# Nanobody mutations against archaeal ribonuclease P protein component 4

The target is ribonuclease P protein component 4, from Archaea.

Target sequence: MRSDSVKKIALERIKTLFEQAETTNDLKLSNRYVFLARKLAMKANISMPRVYKRRYCKHCYNYFIPNKTCQVRTTKKKIVSYLCLKCNKRTRIPYHTRTKK

Starting nanobody, numbered sequentially along the chain: QVQLVESGGGLVQAGDSLRLSCAASGRSFGIYIDGWFRQALGKEREFVAVIISSVGDTYYTDSVKGRFTISRDNAKNTVYLQMNSLKPEDTAVYYCARGYLDDGDYITRPETYNYWGQGTQVTVSS

Modelled complex:
């Protein structure tokens, strides 16, 4: 079974695409890299790694640039809230601040 | 790829101050958290402080509240830990880290952080 080598190649290509998205100043190009990375993940039947999953809107896939394409805040309930300025939908990620599990 | 490099550690006396710096090489876009952890000899790495990028909210472990301040300079892509009123129990290797949150993550746990520096030694003599 060769699915592990296919997944490894896909992950390496996804890494490269997000490195390119990080270095360009062109949002249209960053969005294209996100699109390609998502297609690679789907074809390889892998979940998008968490280091990349938070770099774009989960609803419309627009690349996040703080204060340009998204607004980020926390709440009293310890939630990071991303507002996508393209589609106006929110993604809420609750987190814990205590030292114990 | 992000690389983190700590600096500013050293040998100081109890009551002294130090400022640690963590310079990030490479650009990071999106929303991330920047944290400081420390590891004393023979102990597990423990949480010290964290700042949430873009928002600036901060959290501290109880033993350093009021003495340590985490801050960041977005233009320099650098995170600082100002350590005042140092005590011998603050002696440790200090690591900076950067992570991306998932649902239900603990900002106090090393597993939440995806990139780590090499560490800088802080030694506080009595």
């Amino acid at each position: 079974m060769r699915s592990d080598s296919v997944k490894k190649i896909a992950l390496e290509r996804i890494k490269t695409l997000f490195e390119q998205a990080e270095t360009t100043n062109d949002l249209k190009l960053s969005n294209r890299y996100v699109f390609l990375a998502r297609k690679l993940a789907m074809k390889a039947n892998i979940s998008m790694p968490r280091v990349y999953k938070r770099r774009y809107c989960k609803h419309c896939y627009n690349y996040f640039i703080p204060n340009k394409t998204c607004q980020v805040r926390t709440t009293k309930k310890k939630i990071v809230s991303y507002l996508c300025l393209k589609c106006n939908k929110r993604t809420r990620i609750p987190y814990h601040t205590r030292t114990k599990k | 790829q992000v690389q983190l490099v700590e600096s500013g550690g050293g040998l100081v006396q109890a009551g002294d101050s130090l400022r640690l710096s963590c310079a990030a090489s490479g650009r990071s876009f999106g929303i991330y958290i920047d944290g400081w952890f420390r590891q004393a000899l023979g102990k597990e790495r423990e949480f010290v402080a964290v700042i949430i990028s873009s928002v600036g909210d901060t959290y501290y472990t109880d033993s350093v509240k009021g003495r340590f301040t985490i801050s960041r300079d977005n233009a320099k892509n650098t995170v600082y830990l100002q350590m005042n009123s140092l005590k011998p129990e603050d002696t440790a290797v200090y690591y900076c880290a950067r992570g991306y949150l998932d649902d239900g993550d603990y900002i106090t746990r090393p597993e939440t952080y995806n990139y780590w520096g090499q560490g800088t030694q802080v030694t506080v003599s009595s």

All structures and binding effects described here are computed rather than measured.

## I52R, Y59I and L101Y

In the starting binder, Ile52, Tyr59 and Leu101 all lean on target Tyr95, with Tyr59 also hydrogen-bonding to it. Mutating all three sends computed binding far down, and the candidate cannot be placed reliably on the target. Disturbing three neighbours of one aromatic ring, while adding positive charge against a basic protein, may be too much. The start remains the parent sequence.

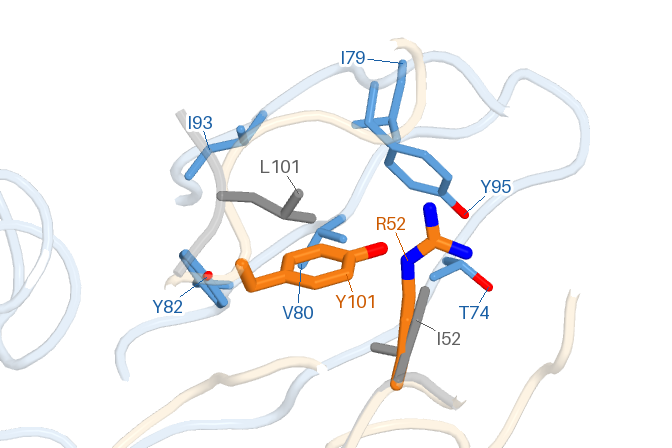
L101Y and I52R overlaid on the parent pose near target Thr74 and Tyr95, with old side chains gray, new ones orange and target residues blue. Dashes in these pictures mark polar contacts in a single prediction; the text follows the consensus of the predictions, so the two can differ.

## D57F, L101F and D103S

Binder Asp57 hydrogen-bonds to target Thr74, while Leu101 and Asp103 rest on target Tyr95 and Pro94, respectively. The candidate comes out about level in the prediction and is set aside. Phe101 reaches target Val80, Ile93 and Tyr95, and Phe57 also meets that tyrosine, but binder Tyr59 loses its hold on it. The gains and losses plausibly cancel.

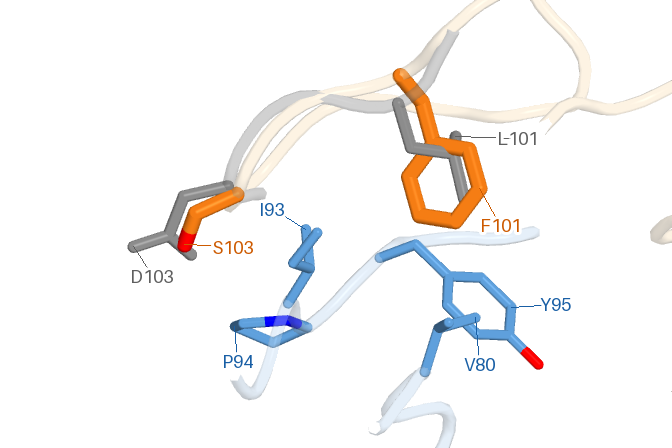
L101F and D103S beside target Val80, Ile93, Pro94 and Tyr95.

## D103S and D105E

Binder Asp103 touches target Pro94, and Asp105 forms a salt bridge with target Arg50 and a main-chain hydrogen bond with His96. Computed binding goes up, making this the parent sequence. Glu105 keeps both links and also lies against target Arg50, while Ser103 only grazes target Ile93. The longer acid may fit the arginine better, although neither mutation is tested alone.

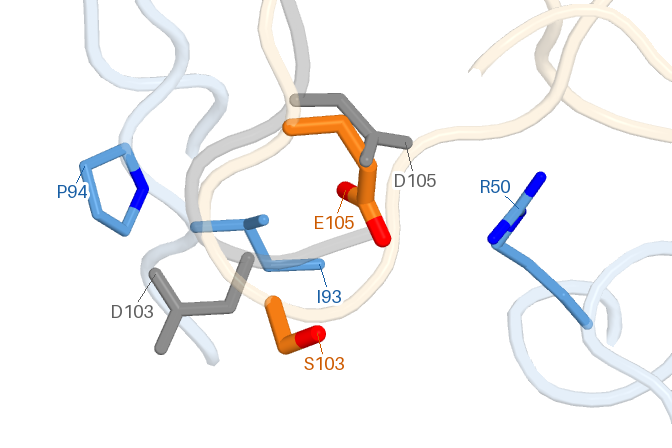
D105E and D103S with target Arg50, Ile93 and Pro94.

## Y59T, Y100T and N114D

Binder Tyr59 contacts target Tyr95 and Thr97, while Tyr100 and Asn114 share target Val51. This candidate is inferior by the score. Asp114 gains a salt bridge to target Arg50, but Thr59 no longer reaches target Tyr95, and binder Asp102 loses its bridge to target Lys53. The new charge pair apparently cannot cover those losses.

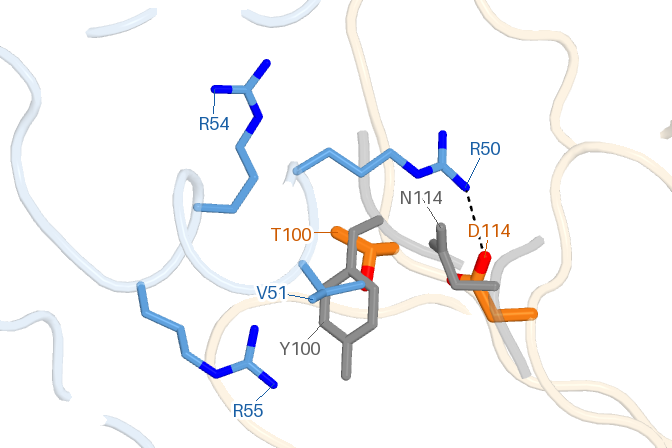
Y100T and N114D near target Arg50, Val51, Arg54 and Arg55.

## S103G, Y106K and I107F

Binder Ser103 brushes target Ile93, and Tyr106 and Ile107 lie along the target stretch from Tyr95 to Arg98. The mutated binder falls far behind in the prediction, with no dependable bound structure. A lysine near the target's basic tail could be repelled, or phenylalanine could be too bulky, but there are no contacts to check either idea against.

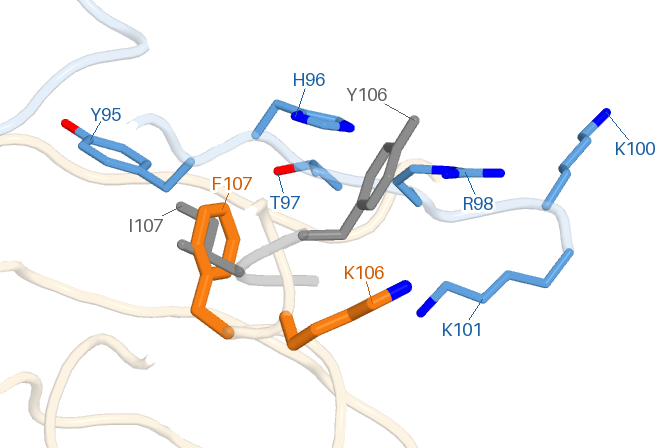
I107F and Y106K along target Tyr95, His96, Thr97 and Arg98.

## S28W, Y59S and Y106W

Binder Ser28 has no stable partner, Tyr59 holds target Tyr95 and Thr97, and Tyr106 rests on target His96 and Arg98. Computed binding goes down. Trp28 only skims target Pro66 and Trp106 adds target Thr97, whereas Ser59 makes no lasting contact. Losing the ring and hydrogen bond of binder Tyr59 is a likely cost.

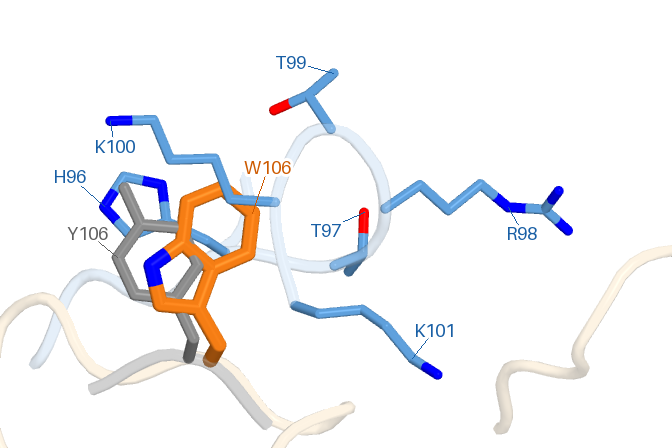
Y106W beside the target segment from His96 to Lys101.

## D102G, S103D and E105D

Binder Asp102 forms salt bridges with target Lys53 and Arg54. It becomes glycine here, while Ser103 and Glu105, next to target Ile93 and Arg50, revert to aspartate. The candidate comes out behind in the prediction. Gly102 makes only glancing contacts, and Asp105 keeps its bridge to target Arg50 without the extra packing. Either loss could contribute.

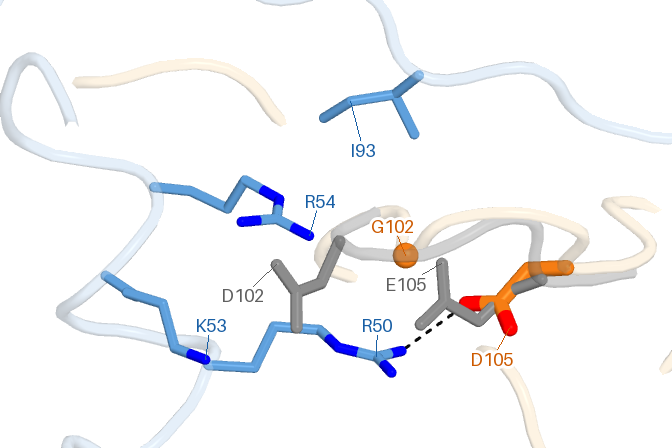
D102G and E105D facing target Arg50, Lys53 and Arg54.

## I31L, S54L and I107L

Binder Ile31 sits on target Val72 and Tyr82, Ser54 on the same valine, and Ile107 on target Tyr95 and Thr97. The three leucines are together superior by the score and enter the parent sequence. Leu31 trades target Val72 for Val80, while Leu54 and Leu107 keep their predecessors' partners. Leucine probably suits the nonpolar valine better than serine does, but the gain belongs to the set.

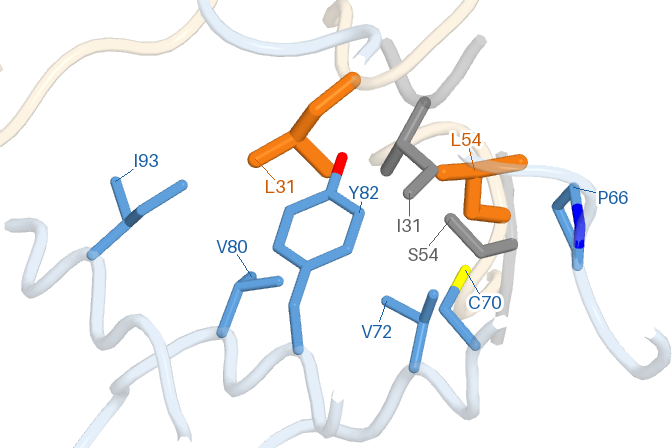
I31L and S54L against target Val72, Val80 and Tyr82.

## Y100H, S103N and L107A

Binder Tyr100 rests on target Val51, Ser103 is only loosely engaged, and Leu107 covers target Tyr95 and Thr97. Computed binding drops steeply, and no convincing pose emerges. Alanine would remove much of the nonpolar surface that binder position 107 offers the target's tail, which is one possible cause.

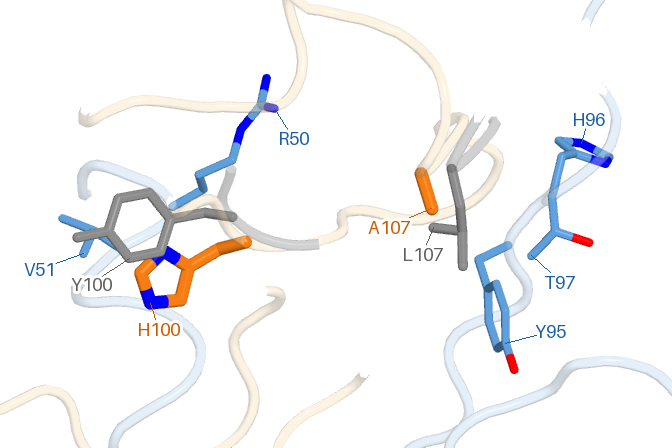
L107A and Y100H with target Val51, Tyr95 and Thr97.

## D102P and T108S

Binder Asp102 pairs with target Arg50 and Arg54, and Thr108 touches target Thr97 and Thr99 while bonding to the Arg98 backbone. By the score, this candidate is far inferior. Ser108 keeps the hydrogen bond but loses target Thr97, and Pro102 touches target Arg50 without any salt bridge. The missing charge, perhaps with proline's backbone restriction, seems the larger problem.

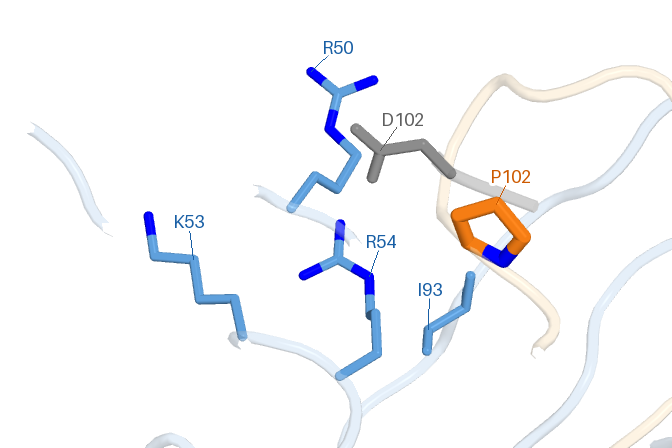
D102P among target Arg50, Lys53, Arg54 and Ile93.

## Y100N, D102P and Y106R

Binder Tyr100 contacts target Val51, Asp102 bridges to target Arg50 and Arg54, and Tyr106 meets target His96 and Lys101. The prediction puts the candidate far behind. Asn100 and Pro102 hardly engage the target, and Arg106 sits close to target Arg98. Removing an attraction while adding a repulsion would account for this.

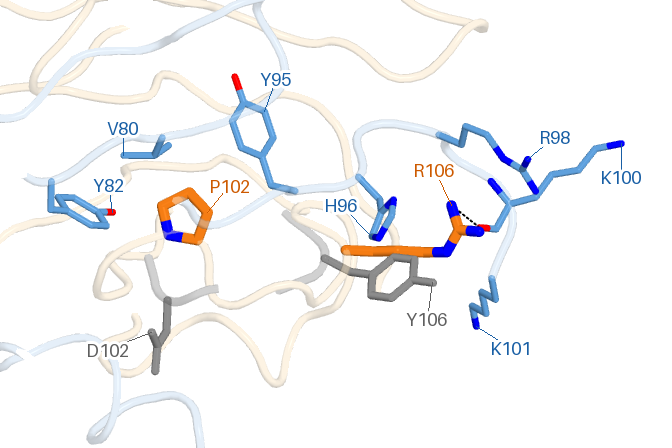
D102P and Y106R, with the old binder overlaid on the new pose, near target Tyr95, His96 and Arg98.

## S28T, D57K and Y100I

Binder Ser28 makes no lasting contact, Asp57 hydrogen-bonds to target Thr74, and Tyr100 lies on target Val51. This candidate comes out ahead in the prediction and becomes the parent sequence. Thr28 stays free, Ile100 keeps the valine, and Lys57 touches target Thr74 without the hydrogen bond, joined there by binder Val55. These small shifts do not clearly explain the gain.

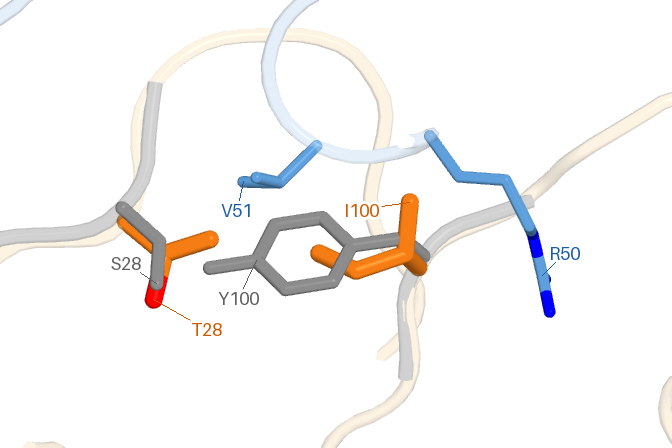
Y100I and S28T, shown with target Arg50 and Val51.

## F29M, I52S and R109W

Binder Phe29 lies against target Glu22 and Arg55, Ile52 touches target Tyr95, and Arg109 bonds to the backbone of target Thr99. With all three replaced, computed binding goes down sharply and the binder's placement is uncertain. The mutations may loosen three separate attachments at once.

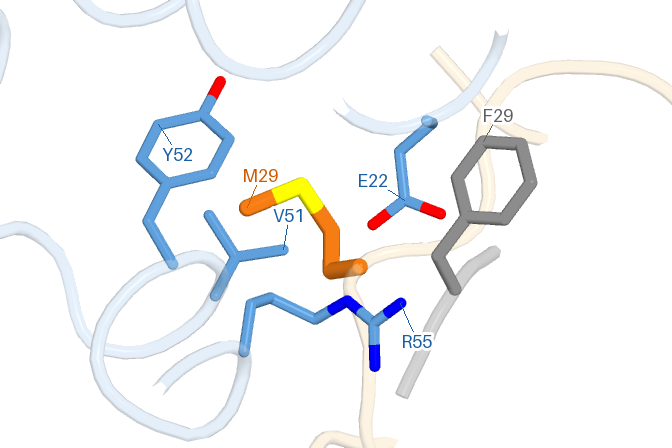
F29M overlaid on the parent pose near target Glu22, Val51, Tyr52 and Arg55.

## F29H, Y59I and G104F

Binder Phe29 touches target Glu22 and Arg55, Tyr59 bonds to target Tyr95, and Gly104 pairs its backbone with target Pro94. The result is far inferior by the score. His29 gains a hydrogen bond to the glutamate and Phe104 keeps the backbone pairing. However, Ile59 loses target Tyr95 and binder Glu105 loses its bridge to target Arg50, which probably outweighs the additions.

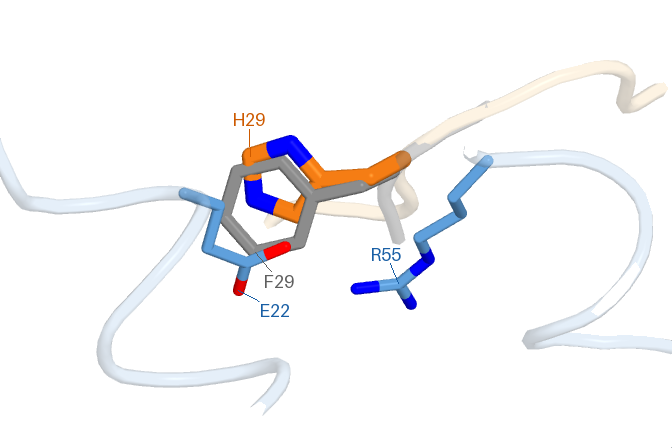
F29H beside target Glu22 and Arg55.

## K57S, S103D and R109S

Binder Lys57 rests on target Thr74, Ser103 skims target Arg54, Ile93 and Pro94, and Arg109 bonds to target Thr99. Computed binding is essentially unchanged, so the parent sequence stays. Ser57 hydrogen-bonds to target Thr74, Asp103 settles on target Pro94, and Ser109 merely brushes target Lys100. These positions may be tolerant, or the effects may offset each other.

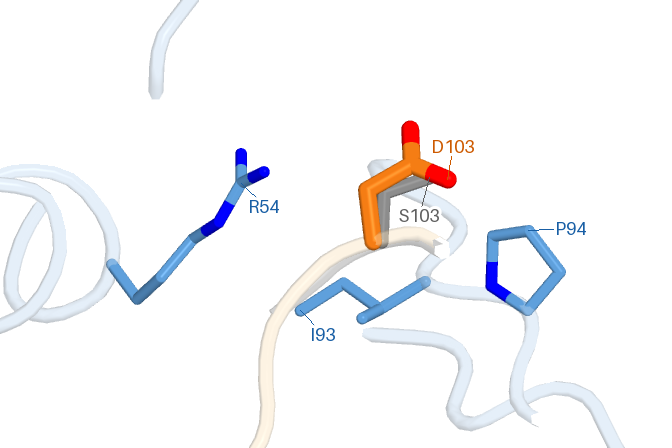
S103D near target Arg54, Ile93 and Pro94.

## V55H, D102Y and Y106T

Binder Val55 spans target Val72 to Thr74, Asp102 bridges to target Arg50, Lys53 and Arg54, and Tyr106 touches target His96. The candidate lands far behind in the prediction. His55 retains only target Thr74. Tyr102 still touches all three basic residues but cannot pair with their charges, suggesting that contact alone is insufficient there.

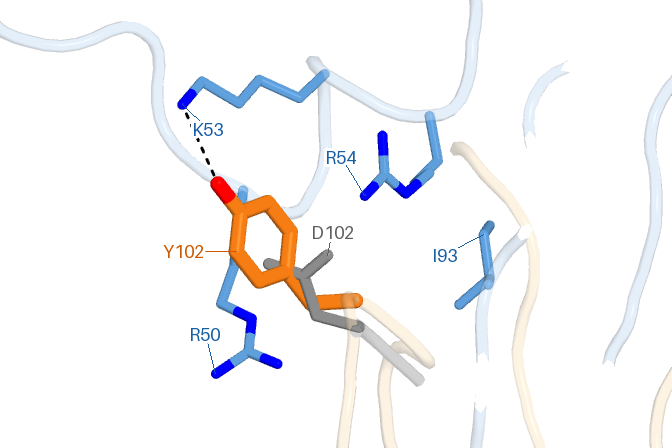
D102Y against target Arg50, Lys53 and Arg54.

## L54G and S103D

Binder Leu54 nestles against target Val72 and Tyr82, while Ser103 has only light contacts around target Pro94. A large fall in computed binding follows. Gly54 has no stable partner, and Asp103 rests on the proline. Since S103D also appears in a candidate that holds level, the missing leucine is the likelier cause.

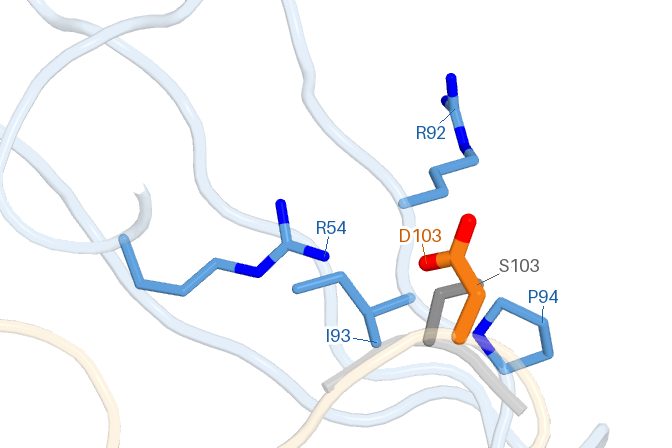
S103D with target Arg54, Arg92, Ile93 and Pro94.

## D102T, Y106F and L107V

Binder Asp102 engages the target's basic cluster, while Tyr106 and Leu107 lie on target His96 and Tyr95, respectively. This combination proves far inferior by the score. Phe106 and Val107 keep those partners, but Thr102 forms no salt bridges, and binder Glu105 loses its own to target Arg50. Lost charge pairing again looks responsible.

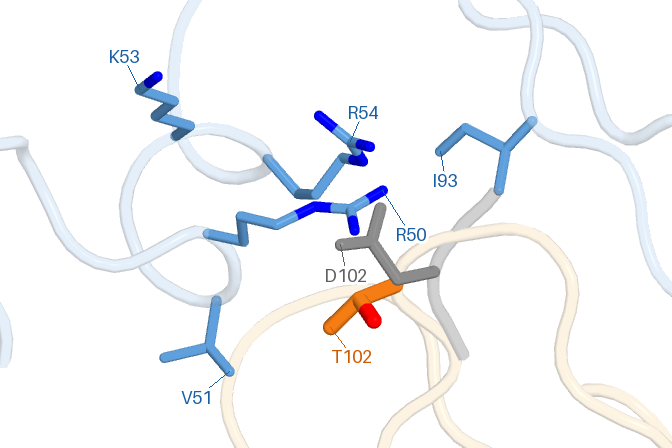
D102T beside target Arg50, Val51, Lys53 and Arg54.

## F29M, L31R and S103T

Binder Phe29 contacts target Glu22 and Arg55, Leu31 sits among target Val80, Tyr82 and Ile93, and Ser103 touches the target only lightly. Computed binding goes far down, leaving no trustworthy pose. Placing a charged arginine on that hydrophobic patch is a plausible reason, though the other mutations may contribute.

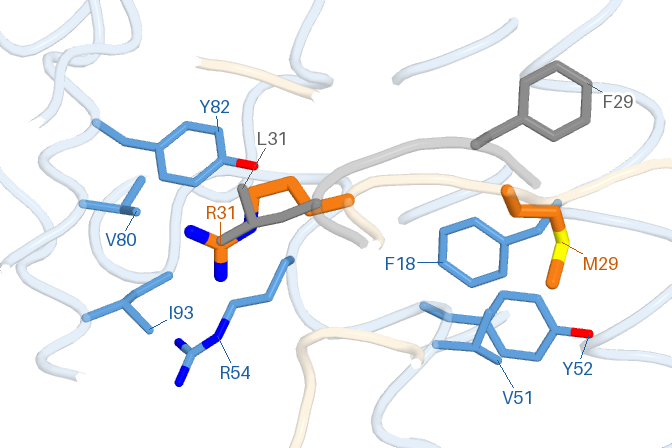
L31R and F29M overlaid on the parent pose near target Val80, Tyr82 and Ile93.

## The resulting design and what the target favors

The best design is the candidate made with S28T, D57K and Y100I, which also inherits I31L, S54L, D103S, D105E and I107L. It comes out far ahead of the start in the prediction, and its interface is modelled with moderate confidence.

Final sequence: QVQLVESGGGLVQAGDSLRLSCAASGRTFGLYIDGWFRQALGKEREFVAVIISLVGKTYYTDSVKGRFTISRDNAKNTVYLQMNSLKPEDTAVYYCARGILDSGEYLTRPETYNYWGQGTQVTVSS

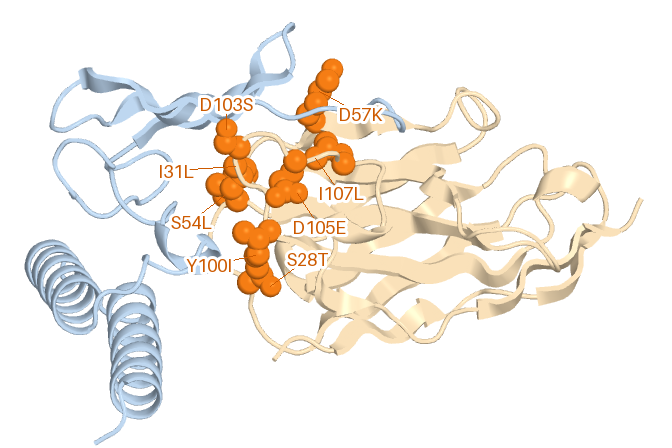
The final complex, with the target pale blue, the binder pale orange and side chains that differ from the start as orange spheres.

The predictions favor acids facing target Arg50, Lys53 and Arg54, namely binder Asp102 and Glu105. Every candidate that replaces Asp102 falls behind, though always with other mutations present. They also favor aliphatic side chains on the target's strands, with binder Leu31, Leu54 and Val55 covering the patch around target Val72, Val80 and Tyr82.

Around target Tyr95, the preferred arrangement is nonpolar packing from binder Ile52, Leu101 and Leu107, plus the ring and hydroxyl of Tyr59. Binder residues 104, 105 and 107 hold the target's tail through main-chain hydrogen bonds to Pro94 and His96. Binder Phe29 also seems worth keeping, while positions 57 and 103 appear more permissive.

Because the mutations come in groups, these preferences are inferences. On that basis, the predictions argue against neutralizing binder position 102, shrinking the side chains at 54, 59 or 107, and placing positive charge at 31, 52 or 106.